The binder covered a largely helical surface near the N-terminus of a helix-turn-helix transcriptional regulator from Bacillaceae, where charged and nonpolar side chains lay beside a short loop. Every structure and binding effect described here was predicted by computation, not measured.

Target: MKHIGEKIKDLRLKHGMTLKELGDAIEFNYSNLSKIERGHRKPAIEFLQRLAHYFKVEMSYFFNGQKYLQDEENIEEYQLIDLIEEMKRKNISYEELLEMIRKLDDMKNQVE

Starting nanobody: EVQLVESGGGLVQAGGSLRLSCVASGIIPDNSQLAWYRQPPGNERDWVATIEDGDLYYADSVKGRFTVSRDNAKNTLYLQMNSLEPEDTATYYCWDFKNKIWGQGTLVTVSS

The predicted pose of the binder on its target:
Amino acid sequence: MKHIGEKIKDLRLKHGMTLKELGDAIEFNYSNLSKIERGHRKPAIEFLQRLAHYFKVEMSYFFNGQKYLQDEENIEEYQLIDLIEEMKRKNISYEELLEMIRKLDDMKNQVE
Amino acid sequence: EVQLVESGGGLVQAGGSLRLSCVASGIIPDNSQLAWYRQPPGNERDWVATIEDGDLYYADSVKGRFTVSRDNAKNTLYLQMNSLEPEDTATYYCWDFKNKIWGQGTLVTVSS
């Protein structure tokens, strides 16, 4: 099971890039990028969004396997960002999502 | 100028082993980033393994079966491939991150 820093490193290496090249490409300090890859620094959500955009992967790539950073404050943020991006890709409005949630809740109540 | 030449490919039965060599014809510093990639017939190039500053990194599909190493005295990068599977059939390429140089490739065919 890989932590998020290892997943970031895998993407970089898959694309044949050095730390400096990736740092330049996403306008991020490569020394801090190295710390993130090694698990010595927690990546910010904006950083992960830039990586996802640059490498054309979904945010869920970074969280697959349930080995999130052990800092609880970021887990819900990552999940919310992934949800928002999915809504945008599917052209689902906030109001439509709320209606779907209400229908799901109605279904749960009918089964009880 | 650095040139890379791969060798050691061939036909092998599933479960077998092969060792690939990548010989550099120029000066390669001890801190060079070197990697193996492979291109299955009709598919895109996939990352296999990297040596970065003496650390070893592997794609999930080969972890535990493949080992990358280098011999600085011979300017040679090795890939030891054990427990080979038909899905490992590909042309294997050596990559130098700094000089952006590929070798010509060496074909590995794994029969079932």

Numbering runs sequentially along each chain, not by an antibody scheme. Initially, binder W47, T50, Y57 and F97 surrounded target L13, while binder E52, D60 and K100 formed salt bridges with target R12, K2 and E21, respectively.

## Trial 1: Position 50

When T50→D was introduced into the starting design, predicted binding weakened. In CDR2, T50 had rested against target L13; the variant could not be placed reliably. A charge beside leucine may have been unfavorable in this setting. The starting design remained the running best.

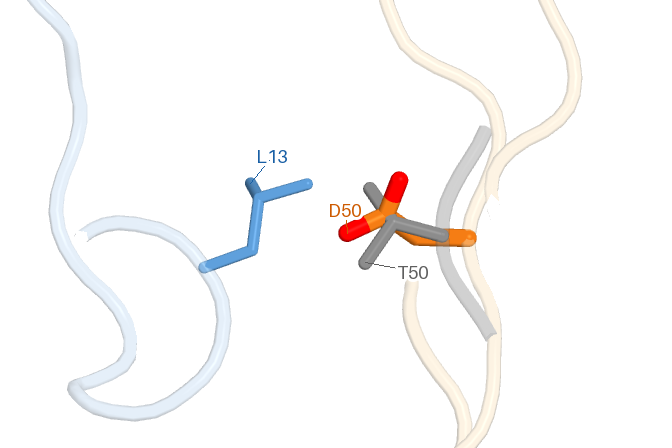
T50→D near target L13, with the old side chain gray, the new one orange and target residues blue. Dashes in these pictures mark polar contacts in a single prediction; a bond that most other predictions lack is treated as absent in the text.

## Trial 2: Positions 33, 55 and 97

The Q33→F/D55→E/F97→V variant was predicted to gain affinity and became the running best. In CDR1, Q33 had only grazed the target, whereas F33 lay against target L13, M17 and T18. In CDR3, the smaller V97 kept target G16 and M17 but released L13 and T18. Position 55 made no lasting contact either way. The new ring plausibly improved nonpolar packing, though no mutation was isolated.

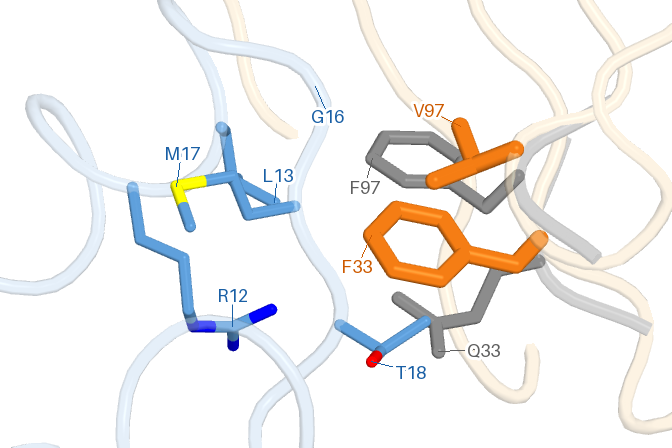
F97→V and Q33→F with target R12, L13, G16, M17 and T18.

## Trial 3: Position 57

The Y57→D variant seemed, in the model, to bind far more strongly and became the running best. Y57 had hydrogen-bonded to target K9 and touched L13; D57 formed a salt bridge with K9 and contacted R38. A carboxylate probably suited these basic neighbors. The binder also shifted, its framework Y37 trading hydrogen bonds with the target's L13 and G16 backbone for one with D10.

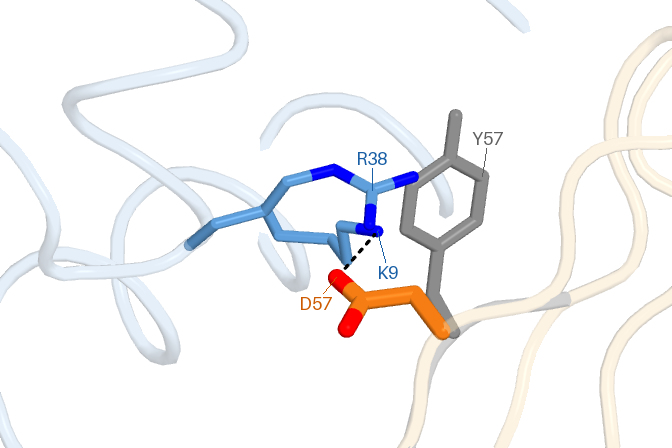
Y57→D with target K9 and R38.

## Trial 4: Positions 33, 59 and 100

F33→E/A59→P/K100→G appeared to impair predicted binding severely and was discarded. F33 had covered target L13, M17 and T18, A59 had brushed E6, and K100 now rested on H15 in the running best. No dependable complex emerged, so lost packing and altered backbone flexibility remained only possible causes.

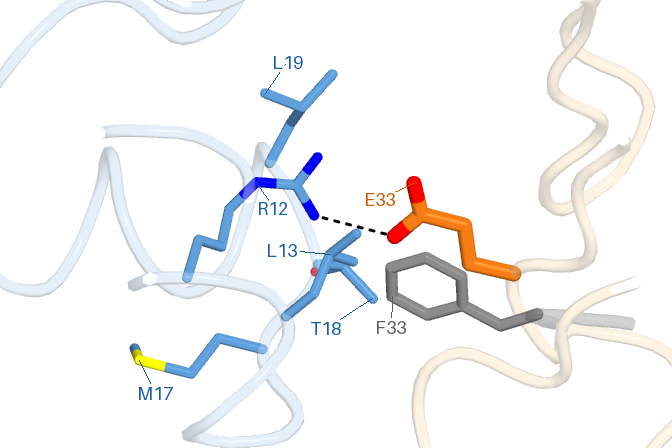
F33→E with target R12, L13, M17, T18 and L19.

## Trial 5: Positions 52 and 59

With E52→D/A59→D, binding was expected to be much poorer, and neither mutation was kept. E52 had paired with target R12 and hydrogen-bonded to the L19 backbone. The variant's placement was uncertain, but the shorter D52 may have fallen short of those partners, or target E6 may have repelled D59.

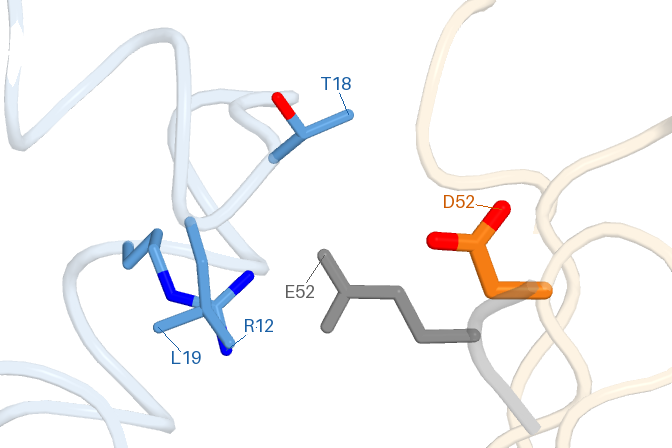
E52→D with target R12, T18 and L19.

## Trial 6: Positions 35, 55 and 97

So, A35→S/E55→K/V97→Y versus the running best: the variant bound far more weakly in the prediction and was dropped. A35 and E55 had lightly touched target L13 and R38, respectively, while V97 sat against L13 and G16. Repulsion from R38 or crowding by tyrosine was conceivable, but no trustworthy structure supported either.

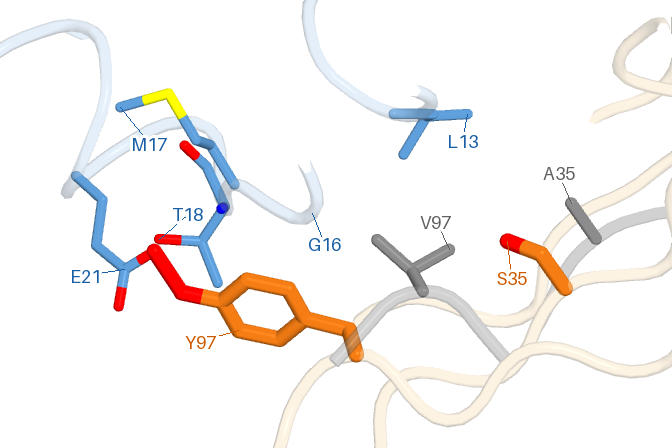
V97→Y and A35→S with target L13, G16, M17, T18 and E21.

## Trial 7: Positions 33, 97 and 98

When F33→Q/V97→F/K98→D was introduced, computed binding fell sharply, leaving no clear binding mode, and the running best stood. Two mutations restored starting residues. The third reversed the charge of K98, which had paired with target E21 and hydrogen-bonded to the G16 backbone. Repulsion may therefore have compounded altered packing.

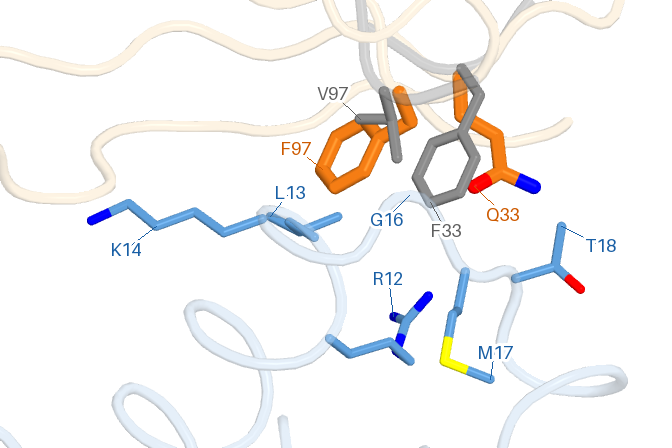
V97→F and F33→Q with target L13, G16, M17 and T18.

## Trial 8: Positions 50 and 55

The T50→R/E55→Y variant was predicted to lose much affinity and was set aside. T50 had skimmed target K9 and L13, and E55 had skimmed R38. The new contacts were unresolved, but adding a positive charge and removing a negative one probably suited this basic patch poorly.

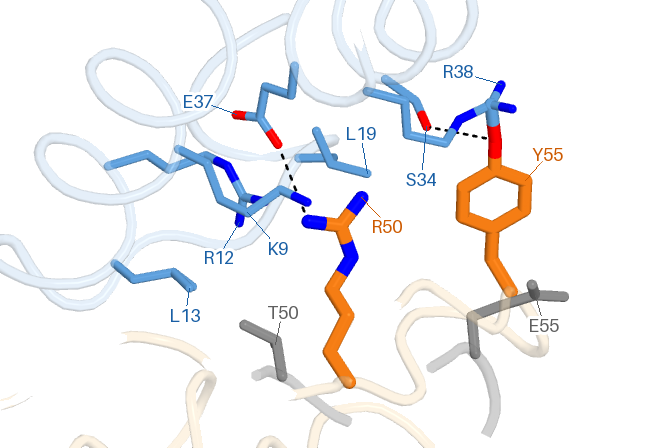
T50→R and E55→Y with target K9, R12, L13 and R38.

## Trial 9: Position 33

The F33→K variant seemed, by computation, to bind far less strongly, so F33 stayed. The variant found no convincing orientation. This lone mutation suggested that a flexible, charged side chain could not replace the ring against target L13, M17 and T18, perhaps also because R12 lay nearby.

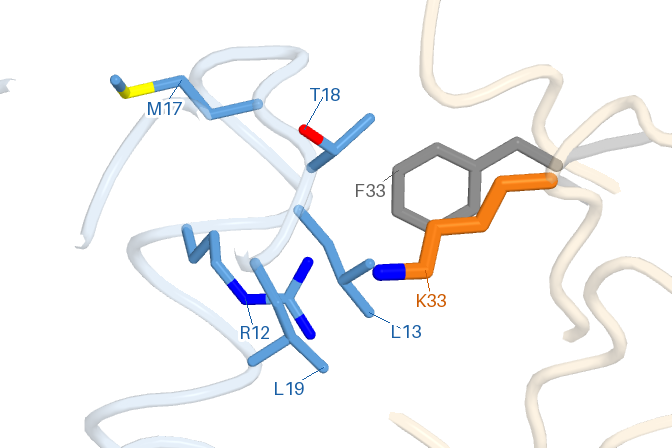
F33→K with target R12, L13, M17, T18 and L19.

## Trial 10: Positions 52, 59 and 98

E52→M/A59→V/K98→G appeared to damage modelled binding greatly and was not retained. It removed the charges that paired with target R12 and E21 and enlarged the side chain beside E6. Losing those salt bridges was a plausible cause, although the variant's geometry remained uncertain.

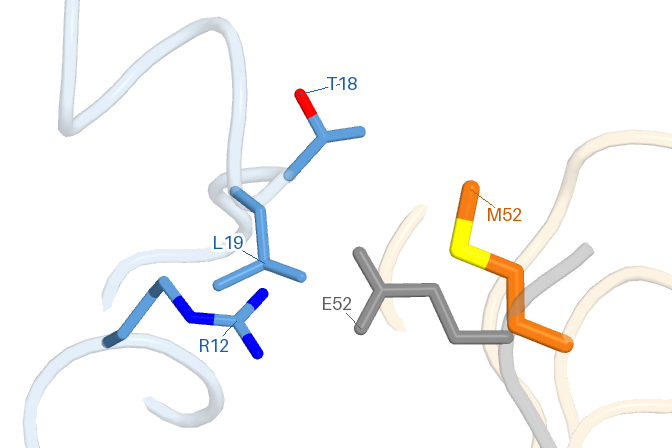
E52→M with target R12, T18 and L19.

## Trial 11: Position 59

With A59→V alone, binding was expected to be comparable, and the running best kept A59. Valine pressed against target E6, which alanine had only brushed, but binder F33 lost target M17. This tolerance pointed to E52→M, K98→G or both as the source of the preceding loss.

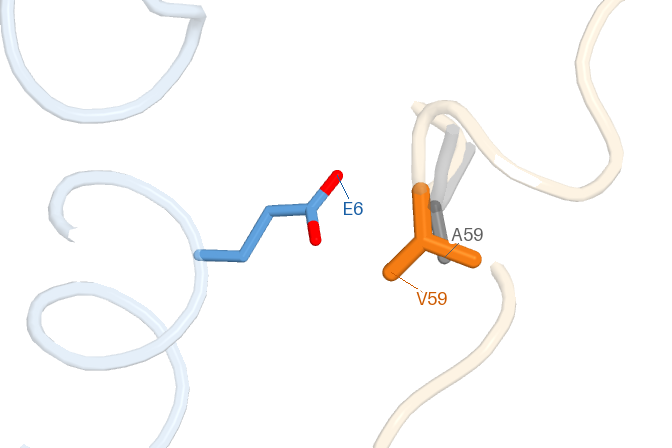
A59→V beside target E6.

## Trial 12: Positions 33, 56 and 57

So, F33→S/L56→I/D57→N versus the running best: predicted binding was far weaker, and the variant was dropped. S33 lost the ring's packing, and I56 lost a marginal contact with target R38. Neutral N57 still touched R38 but lacked the salt bridge to K9. Binder E52 picked up K9, apparently without making up the difference.

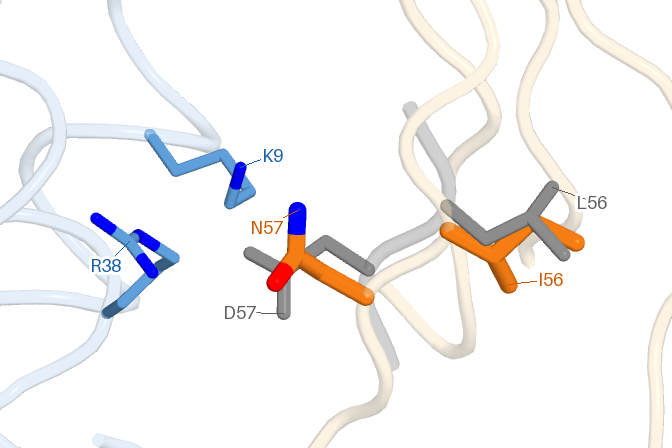
D57→N and L56→I with target K9 and R38.

## Trial 13: Positions 57 and 98

When D57→Y/K98→Q was introduced, modelled binding weakened greatly, and the running best stood. The binder shifted, with Y57 and Y37 resuming their original contacts. Q98 merely grazed target T18, losing lysine's bonds to G16 and E21. Giving up salt bridges to both K9 and E21 probably contributed.

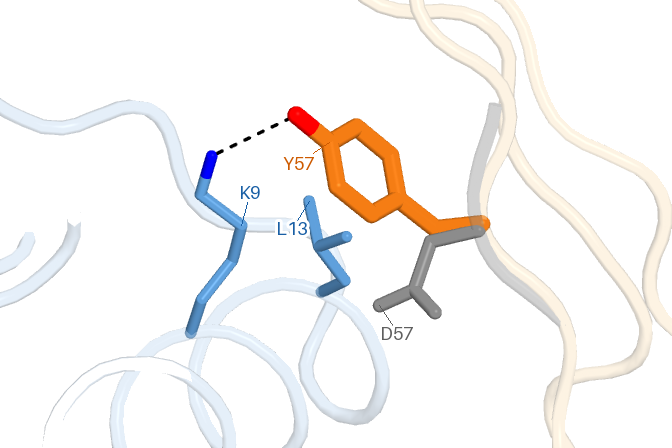
D57→Y with target K9 and L13.

## Trial 14: Position 33

F33→Y appeared to leave predicted binding essentially unchanged and was not adopted. Tyrosine kept target T18 but lost L13 and M17, while binder T50 settled against L13. Set beside the lysine result, this suggested that either aromatic ring was acceptable.

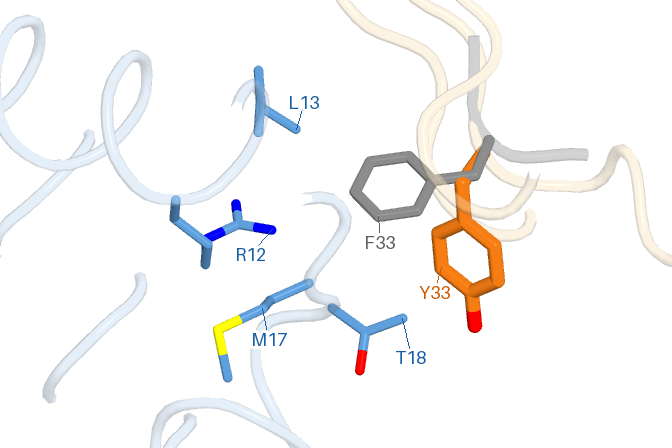
F33→Y with target R12, L13, M17 and T18.

## Trial 15: Positions 50 and 56

With T50→D/L56→D, binding was expected to be better, and the variant became the running best. D50 turned a glancing contact with target K9 into a salt bridge. D56 had no stable partner, whereas L56 had brushed target R38. Elsewhere, binder W95 gained packing against target L13.

T50→D had lowered predicted binding in trial 1. The intervening shift may have brought K9 within reach, though L56→D could also have contributed. A mutation's value can depend on its background.

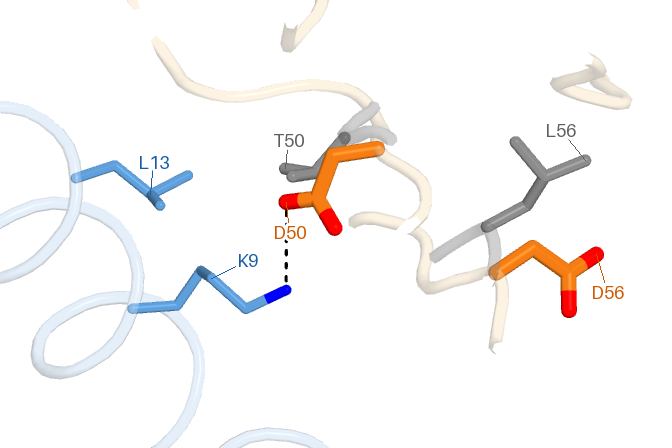
T50→D and L56→D with target K9 and L13.

## Trial 16: Positions 50, 55 and 57

The D50→P/E55→D/D57→P variant was predicted to lose substantial affinity and was discarded. D50 and D57 had paired with target K9, and E55 by now with R38. No reliable arrangement emerged; the prolines removed both charges facing K9 and may also have distorted CDR2.

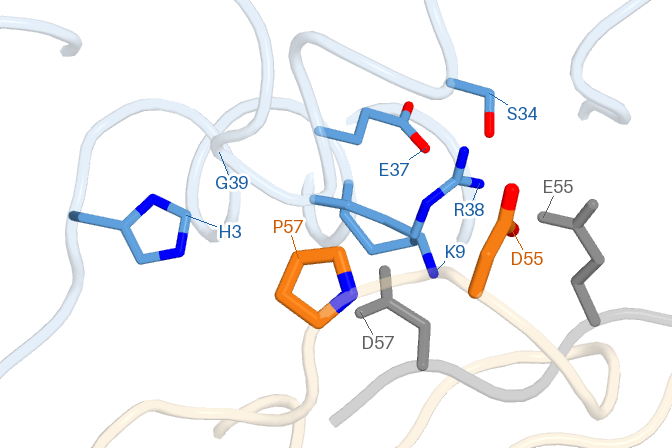
D57→P and E55→D with target K9, S34, E37 and R38.

## The resulting design

The overall best came from trial 15, carried Q33→F/T50→D/D55→E/L56→D/Y57→D/F97→V, and was predicted to bind far better than the start, with a confidently modelled interface.

Final nanobody: EVQLVESGGGLVQAGGSLRLSCVASGIIPDNSFLAWYRQPPGNERDWVADIEDGEDDYADSVKGRFTVSRDNAKNTLYLQMNSLEPEDTATYYCWDVKNKIWGQGTLVTVSS

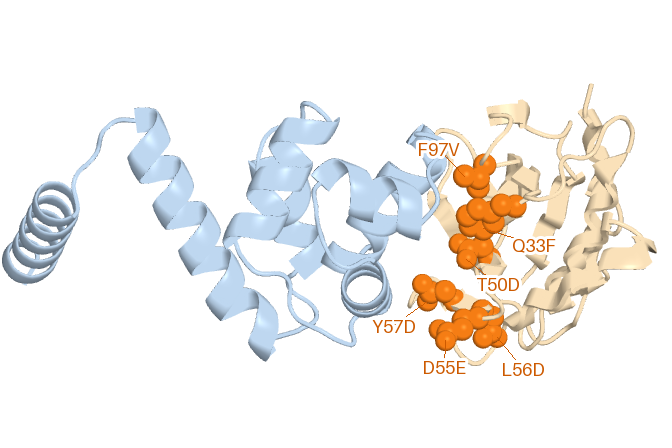
The final complex, with the target pale blue, the binder pale orange and side chains that differ from the start as orange spheres.

The predictions favored an acidic CDR2 facing the target's basic residues: D50 and D57 for K9, E52 for R12, and E55 for R38. Only D57 was supported by a gain from a single mutation. Around target L13, they favored nonpolar packing from binder W47, W95, V97 and F33, with tyrosine tolerated at 33. Binder K98 supplied a positive partner for target E21, and position 59 accepted alanine or valine.

They disfavored lysine at binder position 33, along with combinations that removed that ring, put positive charges or prolines into CDR2, or gave up E52, D57 or K98.